# Designing a nanobody against uridylate kinase

Target, uridylate kinase: MKIDVVIKVGGSLGTWKGIGKLLDSIERWKGSTNVLVVPGGGVFADLVRAEYRRSRLSERAAHRMAVLAMDQYGLQLCDLASRAEPASSLNQVMQVIRGGRLPVYLPSRSLARRDPFKPSWEVTSDSIAAYIAGLVKADALLLLKSVDGIFARDPKIDPSAPLLPSVARSHLSRYSGVDREFGRWLNGIDCCWIINGTRQARVKEWLESGKTVGTCVVMRGVRQNKQD

Starting nanobody, numbered sequentially along its chain: DVQLQASGGGSVQAGGSLRLSCVASQNVLRTNLIGWYRQVPGSQRERVALIVGDHLIYAGSVEGRFTISRDNAKNSIYLQMNNLKPEDSAVYYCRAFGRGFYWGQGTQVTVSS

Predicted structure:
């Protein structure tokens, strides 16, 4: 048994009232796809960031606390959904899947044992989710955000900025949609998409066909498919 | 149930060519994540050539020698393999995504020096 897709649930989705229904719907829409959910940091990571500034925490302590915040957000997601269960090891992930439920990964235990990241705020849950996708040898990574994907310019500054339907992996650091280190962790991932998780039909469409409105991260291509 | 049927494998001398075909029982081959993998006994399957959305992605070891293509009318994908080398010898599998990941039966490719 193998994890096929890692779905990262962005922290901003934790305050969206539809998140529990989305997670239960993913369990129905995935068909035979083995999905692992990786949580972002949610409001819990925001508190770590505020405390880092206020208490002058070391970057090592703040990084560790931010990883624990991902566990807290993951537990919140499991409570808000009816068919999601937390898992802290690959064995537990597989047990949740065999039980017909959606595993939500709690990363703190595995990262406590081995953490490949330099503590810094330039590494976020996006990079951690990509790292986990590599560890479980997933074929695809889907990032669920509260925006439509990666834009040519920050849409908060320029609302007319166009959504980019694709971005080369090597160019990801040029844009504000993911953290600066994200592209470096995509080794071995065949397919990576960034889509708006509040647009539930797009999540369904992606699980059904591997494409929807959003941004496709292009790993390495020699020719573009121009057929049909 | 989706069924993928791969064919076109065989034996060929180094420098030769083969064309693999994969036909689906349903329109799953119109997906936006589909392609070819290969496996040498005792090793993990490796990606050979993928169609990801509007992009074609090749393993570095086959780039310039292999070409993936799709014919939606025939519900098929193909792998044209040119200038074959002994290290290309493997079982080749097709794979498609859509509410699951589906594997074809493997087809053996053997390249003799």
């Amino acid at each position: 048994m193998k994890i096929d897709v890692v779905i990262k649930v962005g922290g901003s989705l934790g305050t969206w009232k539809g998140i529990g229904k989305l997670l239960d719907s993913i369990e129905r829409w995935k068909g035979s796809t083995n999905v692992l959910v990786v949580p972002g940091g949610g409001v819990f990571a925001d508190l770590v960031r505020a405390e880092y500034r206020r208490s002058r925490l070391s970057e090592r302590a703040a990084h560790r606390m931010a990883v624990l915040a991902m566990d807290q957000y993951g537990l919140q997601l499991c409570d808000l959904a009816s068919r999601a269960e937390p898992a802290s090891s690959l064995n537990q992930v597989m047990q949740v899947i065999r039980g017909g439920r959606l595993p939500v990964y709690l990363p703190s235990r595995s990262l406590a044992r081995r953490d490949p990241f330099k503590p810094s705020w330039e590494v976020t849950s996006d990079s951690i989710a990509a790292y986990i996708a590599g560890l479980v040898k997933a074929d695809a990574l889907l990032l669920l955000k509260s925006v439509d994907g990666i834009f040519a310019r920050d849409p908060k500054i320029d609302p007319s900025a166009p959504l980019l339907p694709s971005v080369a992996r090597s160019h990801l650091s040029r844009y504000s949609g993911v953290d600066r280190e994200f592209g470096r962790w995509l080794n071995g991932i065949d397919c990576c998409w960034i889509i708006n998780g509040t647009r539930q039909a797009r999540v369904k469409e992606w699980l059904e066909s591997g494409k929807t409105v959003g941004t496709c991260v292009v790993m390495r291509g020699v020719r573009q498919n121009k057929q049909d | 149930d989706v069924q993928l049927q791969a064919s076109g494998g065989g034996s060929v001398q180094a420098g030769g060519s083969l064309r693999l075909s994969c036909v689906a029982s349903q329109n799953v081959l119109r997906t936006n994540l589909i392609g070819w993998y290969r496996q040498v006994p005792g090793s993990q399957r490796e990606r050979v050539a993928l169609i990801v959305g509007d992009h074609l992605i090749y393993a570095g070891s086959v780039e310039g020698r292999f070409t993936i293509s799709r014919d939606n009318a025939k519900n098929s994908i193909y792998l044209q393999m040119n200038n074959l080398k002994p290290e290309d010898s493997a079982v080749y599998y097709c794979r498609a995504f859509g509410r699951g990941f589906y594997w074809g039966q493997g087809t053996q490719v053997t390249v003799s020096s």

Every structure here was predicted, and every statement about binding comes from those models rather than from measurement.

## Design 1: F97M and G98D

Both mutations fell in the nanobody's CDR3, where F97 lay against target W206, L207, S209 and G210 at the end of a helix, and G98 grazed target L207 and E208. The modelled interaction became much weaker, and the starting design remained the current lead.

The mutant could not be placed reliably on the target. Losing the aromatic ring may have cost packing, or the aspartate may have been repelled by target E208, but the two effects could not be separated.

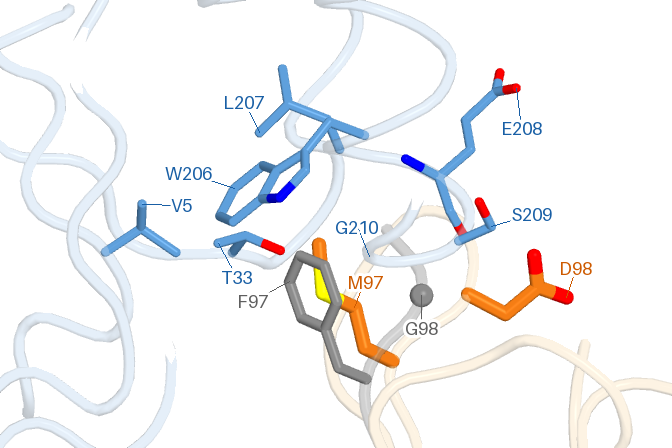
F97M and G98D near target W206 to G210, with old side chains gray, new ones orange and target residues blue. The close-ups each come from a single predicted structure, whose polar contacts are dashed; the discussion ignores those that don't recur across predictions.

## Design 2: N32G and H55N

In CDR1, N32 hydrogen-bonded to the backbone of target S209 and touched G210 and K211. In CDR2, H55 rested on target V218. Mutating both strengthened the modelled interaction, and this design became the current lead.

G32 kept only the main-chain bond to S209, while N55 still met V218. Nanobody T31 gained contact with S209, and I57 lost its packing against target R220. Glycine may have let CDR1 settle more comfortably, although either mutation could account for the gain.

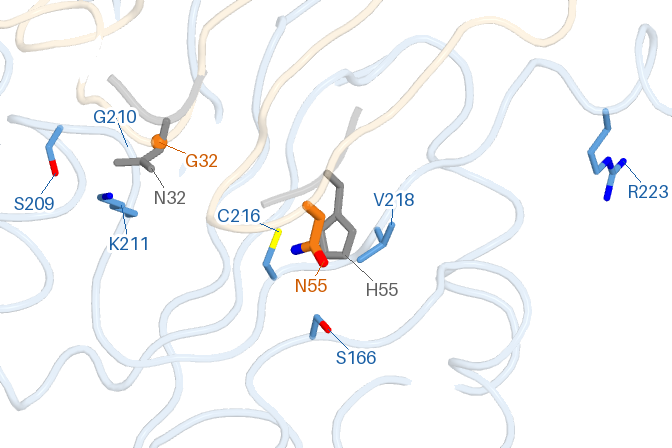
N32G and H55N with target S209, G210, K211 and V218.

## Design 3: L33I, Y58L and F101Y

This design altered every CDR. Nanobody L33 had touched target C191, Y58 had brushed target R220, and F101 had lain against target D4 and D139. The predicted interaction weakened, so the mutations were dropped.

I33 reached target G210 as well as C191, L58 skimmed G221, and Y101 kept the same partners. Nanobody F97, however, lost contact with target T33. Branching close to the backbone at position 33 might have disturbed the packing around G210, but no single cause was established.

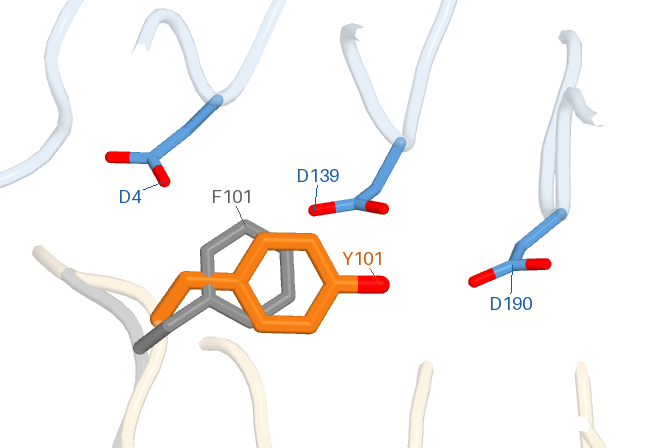
F101Y with target D4, D139 and D190.

## Design 4: L33T

Here the only mutation was at L33, the CDR1 leucine resting on C191 in a target strand. The modelled interaction was far weaker, and leucine stayed.

No dependable binding arrangement emerged. Threonine is shorter and more polar than leucine, so it probably covered the cysteine poorly. Like the isoleucine of design 3, it also branches at its first side-chain carbon, a shape this position may not accommodate.

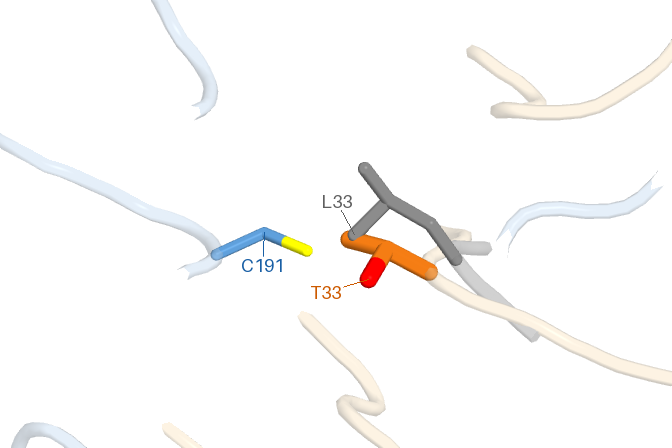
L33T beside target C191.

## Design 5: F101Y

F101Y returned alone, adding a hydroxyl to the CDR3 ring that lay against target D4 and D139. The predicted interaction was essentially unchanged, and the current lead kept F101.

Tyrosine touched the same aspartates. Salt bridges appeared from nanobody R95 to target D4 and from R99 to target E208, while R99 lost contacts at target G31 and S32. These shifts may have cancelled out. The result also suggested that L33I or Y58L lay behind the loss in design 3.

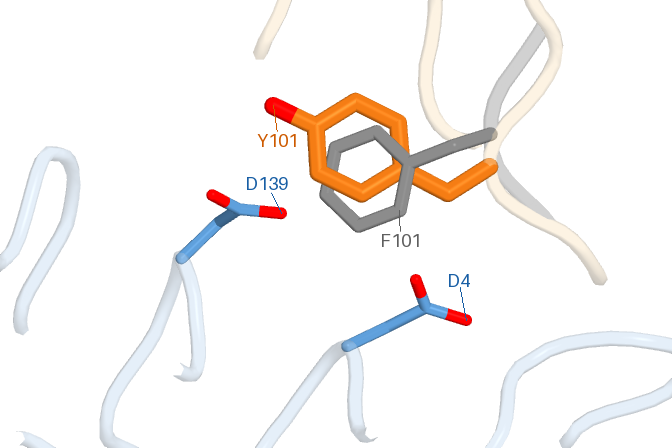
F101Y beside target D4 and D139.

## Design 6: I57L

I57, in CDR2, made only glancing contact with the target loop residues D190 and M219. With leucine there, the modelled interaction grew stronger, and the mutation was carried forward.

L57 packed against both residues. Because the two side chains are isomers with similar hydrophobicity, shape was the likely reason. Leucine branches farther from the backbone, which may have brought its bulk within reach of the methionine and the carbon portion of the aspartate.

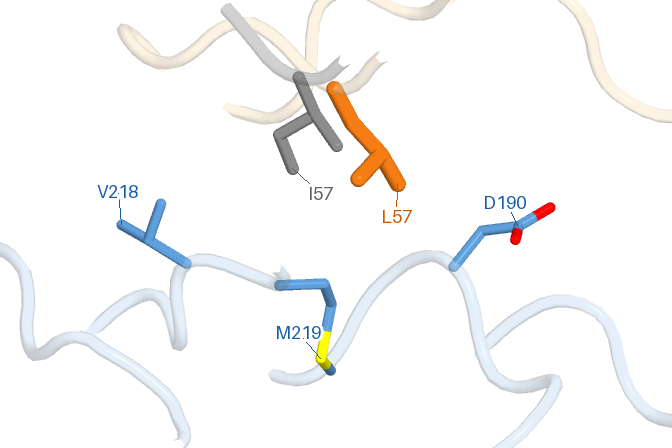
I57L with target D190, V218 and M219.

## Design 7: R30S

This mutation removed a long, positive CDR1 side chain from a residue that only brushed target K211. Predicted binding stayed about level, and R30 was retained.

S30 had no persistent contact with the target. The arginine side chain had apparently contributed little, a reminder that a residue can belong to a CDR without carrying the interface.

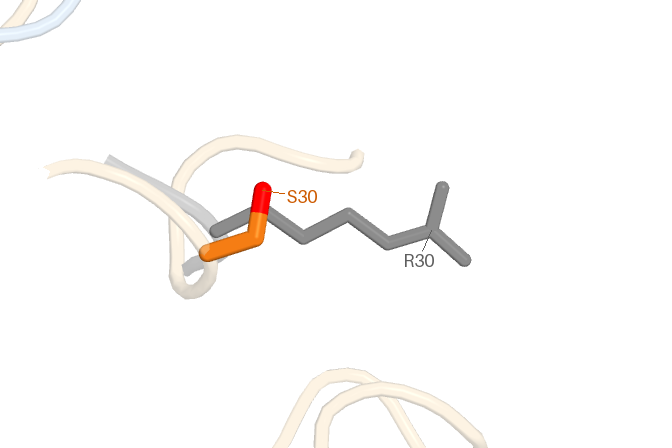
R30S, with no target residue near enough to be drawn.

## Design 8: L57I, F97S and G100K

L57, which lay against target D190 and M219, reverted to isoleucine alongside two CDR3 mutations. F97 had nestled among target T33, W206, L207 and G210, and the backbone of G100 had hydrogen-bonded to T33. The modelled interaction weakened sharply, leaving the current lead in place.

The complex was too uncertain for contacts to be read. Earlier leads had tolerated I57, so suspicion fell on CDR3: serine could not replace the ring's nonpolar surface, and lysine may have crowded the close approach to T33.

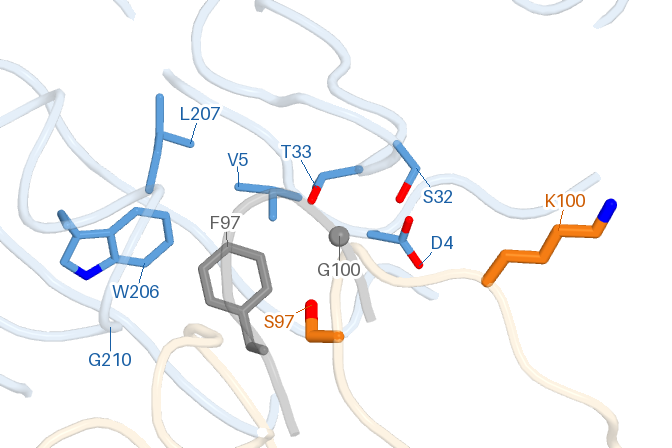
F97S and G100K with target S32, T33, W206 and L207.

## Design 9: T31S, I34V and G98S

In CDR1, T31 touched target S209, while I34 had no lasting target contact. In CDR3, G98 lightly met target L207 and E208. Together the mutations gave a stronger modelled interaction, and all three entered the current lead.

S31 now hydrogen-bonded to the backbone of S209, and S98 to that of E208. V34 still made no regular contact. Helix ends often expose backbone groups that a small hydroxyl can reach, which plausibly explains the gain, although no mutation was tested alone.

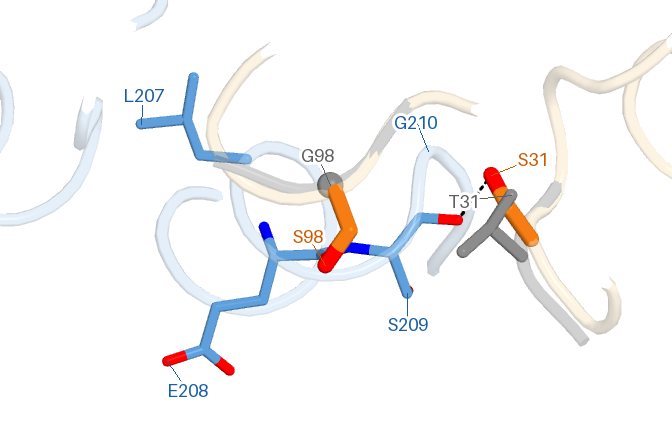
T31S and G98S beside target L207 to G210.

## Design 10: S31A and F97G

S31A removed the hydroxyl that bonded to target S209, and F97G removed the ring lying among target T33, W206, L207 and G210. A much weaker predicted interaction followed, and neither mutation was kept.

The model offered no trustworthy placement of the nanobody. Every design lacking the ring at 97 had so far behaved this way, which pointed to F97 as an anchor, though each had carried other mutations too.

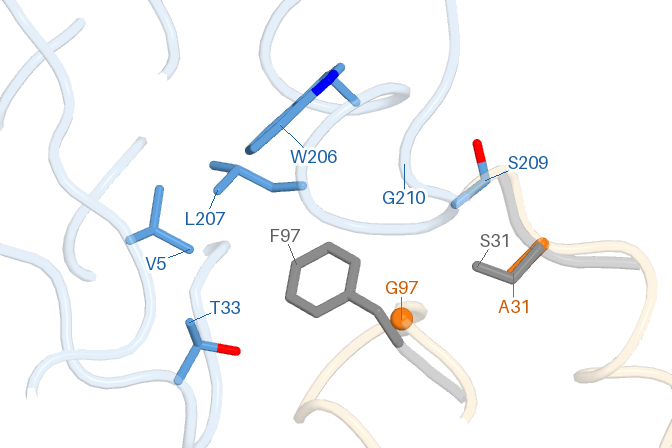
S31A and F97G with target T33, W206, L207 and S209.

## Design 11: F97W

This time F97 alone was changed, placing a larger aromatic group at its site among target T33, W206, L207 and G210. The modelled interaction got weaker, so phenylalanine remained.

W97 touched target V5, T33, W206 and S209 and hydrogen-bonded to the backbone of L207. Nanobody R99 gained a main-chain bond and a salt bridge with target E208 but lost its bonds to S32, and S98 lost its bond to E208. The bulkier ring seemed to gain contacts by displacing its neighbours in CDR3.

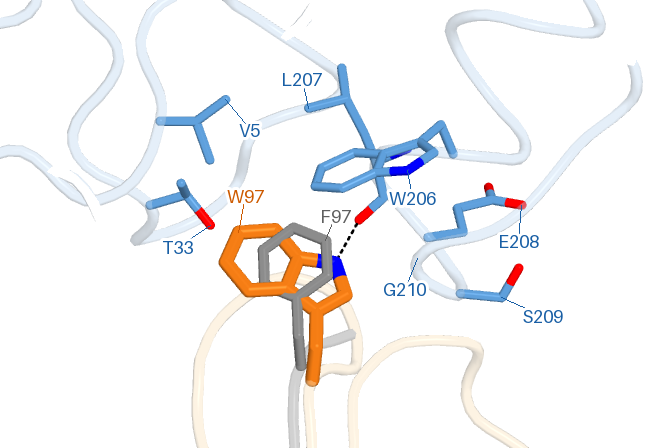
F97W among target V5, T33 and W206 to G210.

## Design 12: G32Y and L57F

Aromatic residues replaced nanobody G32, whose main chain bonded to that of target S209, and L57, which rested on target D190 and M219. The predicted interaction was far weaker, and the current lead stood.

Without a reliable complex, the cause remained uncertain. Tyrosine may have been too large where CDR1 ran close to the target, and phenylalanine may have fitted poorly in the space that suited leucine.

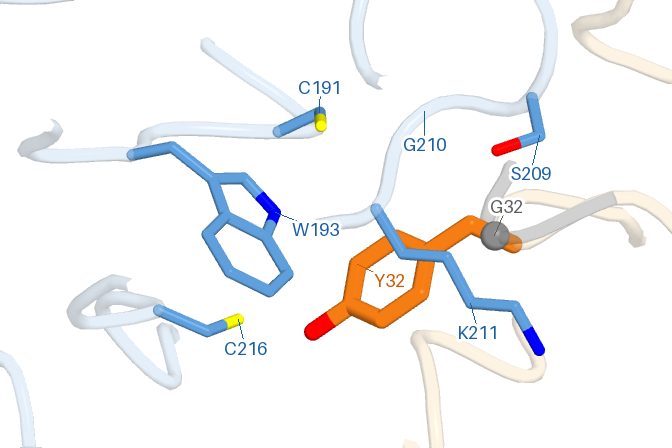
G32Y with target C191, W193 and S209 to K211.

## Design 13: F97L and F101Y

Both CDR3 phenylalanines were mutated: F97, seated against target T33, W206, L207 and G210, and F101, next to target D4 and D139. The modelled interaction weakened greatly, and the design was set aside.

L97 reached only W206, while Y101 kept its partners. Nanobody R99 lost its hydrogen bonds to target W29 and S32, although Y37 gained one to target D190 and R95 formed a salt bridge with D4. Since F101Y had been neutral in an earlier lead, F97L was the likelier cause, suggesting that hydrophobicity alone was insufficient at 97.

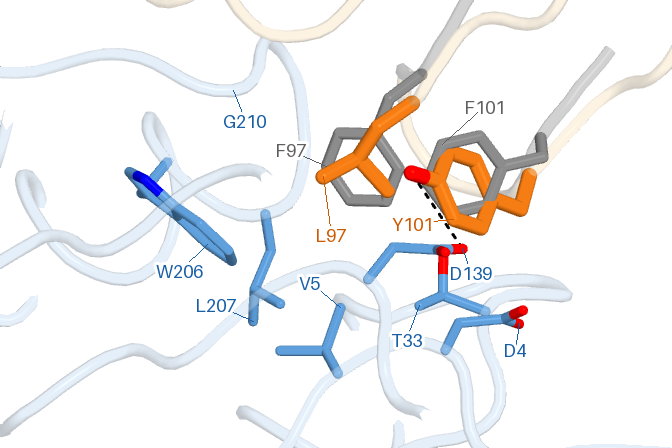
F97L and F101Y with target D4, T33, D139 and W206.

## Design 14: F97W, S98T and R99S

Three consecutive CDR3 residues changed. F97 had occupied its site beside target W206, S98 had bonded to the backbone of target E208, and R99 had bonded to target W29, S32 and L207 while touching G31 and E208. Predicted binding became much weaker, and nothing was carried forward.

W97 packed broadly and bonded to target T33, and T98 preserved the bond to E208. S99 made only main-chain bonds, to target S32 and E208, while nanobody S31 lost its bond to S209. The loss exceeded that of F97W alone, perhaps because arginine's reach was gone, though S98T may have contributed.

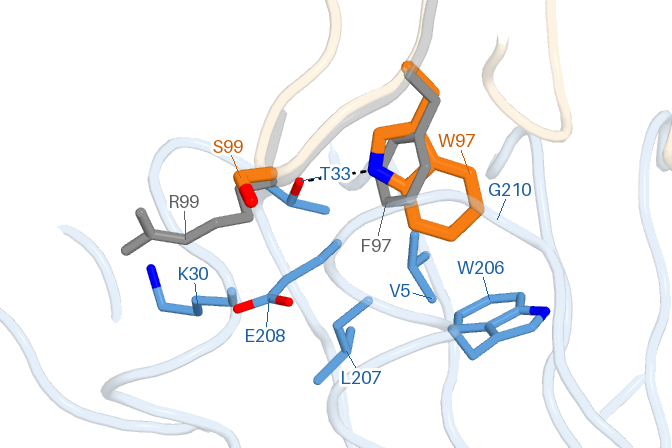
F97W and R99S with target V5, T33, W206 and E208.

## Design 15: L50Y and L57Q

Two CDR2 leucines were replaced with more polar residues. Both had lain against target D190, and L57 also against M219. The modelled interaction came out weaker, so both leucines stayed.

Y50 still met D190, but Q57 held only M219, and nanobody R99 lost its bond to target W29. Glutamine may have filled the space less well than leucine, although an effect of the larger Y50 could not be excluded.

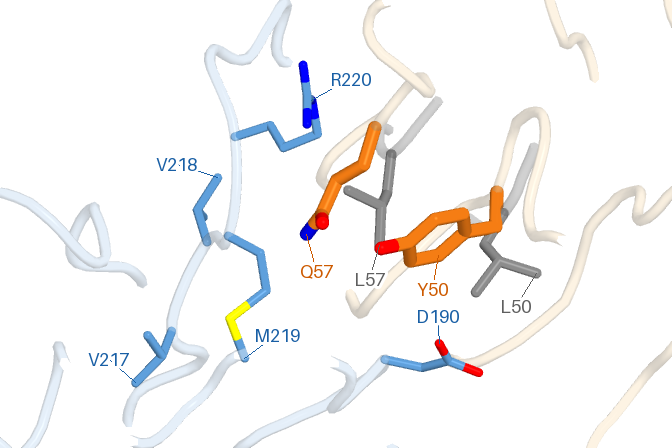
L50Y and L57Q with target D190 and M219.

## Design 16: N55A

N55, in CDR2, leaned on V218 in a target strand. Trimming it to alanine made little difference to the predicted interaction, and the current lead kept asparagine.

A55 still touched V218. A valine side chain offers no hydrogen-bonding partner, so a methyl group probably served about as well as the amide.

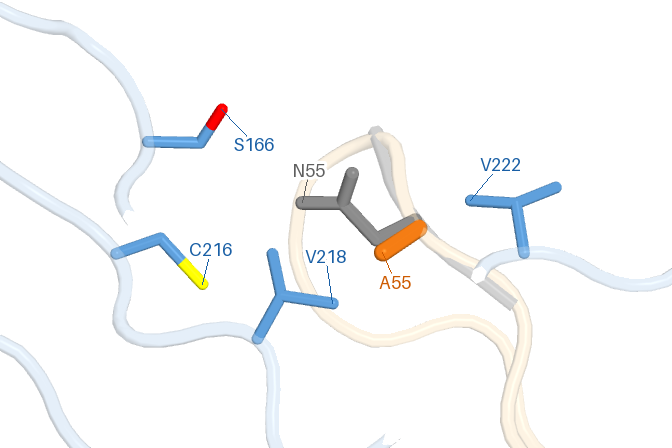
N55A with target S166, C216, V218 and V222.

## Design 17: L57Y and G100A

Both mutations added bulk, at nanobody L57 against target D190 and M219, and at G100, whose backbone bonded to target T33. The modelled interaction was much weaker, and neither was adopted.

Y57 touched M219 and R220 but left D190, which nanobody Y37 now contacted. A100 merely grazed target S32 and T33, without the hydrogen bond. Nanobody F97 also lost contact with T33, and S31 and R99 lost their bonds to target S209 and W29, respectively. Even a methyl group at 100 may have pushed CDR3 away, but tyrosine could have shared the blame.

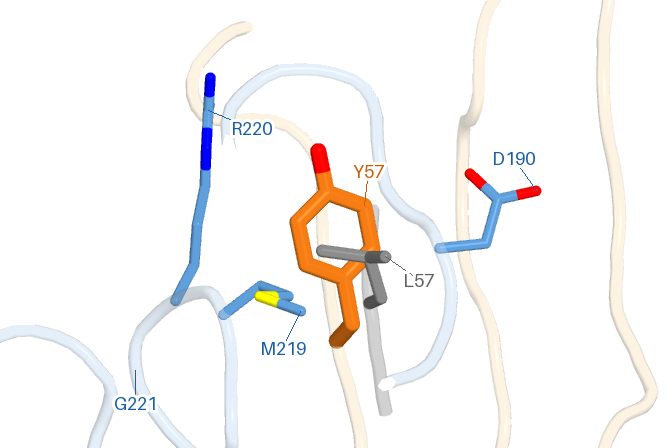
L57Y with target D190, M219, R220 and G221.

## What the predictions favored

Design 9 was the best overall, with a confidently modelled interface and a far stronger predicted interaction than the start. It carried T31S, N32G, I34V, H55N, I57L and G98S.

Final sequence: DVQLQASGGGSVQAGGSLRLSCVASQNVLRSGLVGWYRQVPGSQRERVALIVGDNLLYAGSVEGRFTISRDNAKNSIYLQMNNLKPEDSAVYYCRAFSRGFYWGQGTQVTVSS

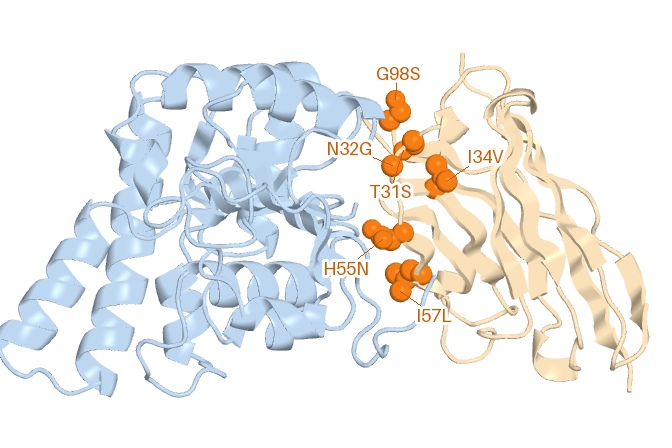
The whole final complex, with the target pale blue, the nanobody pale orange and side chains that differ from the start as orange spheres.

The predictions favored a CDR3 fitted between the target's G31 to T33 loop and the helix ending at S209. Phenylalanine at nanobody position 97 appeared central, since tryptophan did worse and every design with a smaller or nonaromatic residue there did far worse, always alongside other mutations. Around it, the preferred design used serine at 98, arginine at 99 and glycine at 100 for hydrogen bonds, while small residues at 31 and 32 bonded to the backbone of target S209.

Leucines suited the adjoining surface, with nanobody L33 on target C191, L50 on D190, and L57 on D190 and M219. Nanobody R47 and R95 formed salt bridges with target D190 and D139, but were never varied. Positions 30, 55 and 101 tolerated serine, alanine and tyrosine, respectively, without benefit.

The models argued against resizing the ring at 97 or placing threonine at 33. Less directly, through combined mutations, they discouraged bulk at 32 or 100, a short side chain at 99, and aromatic or polar residues at 57.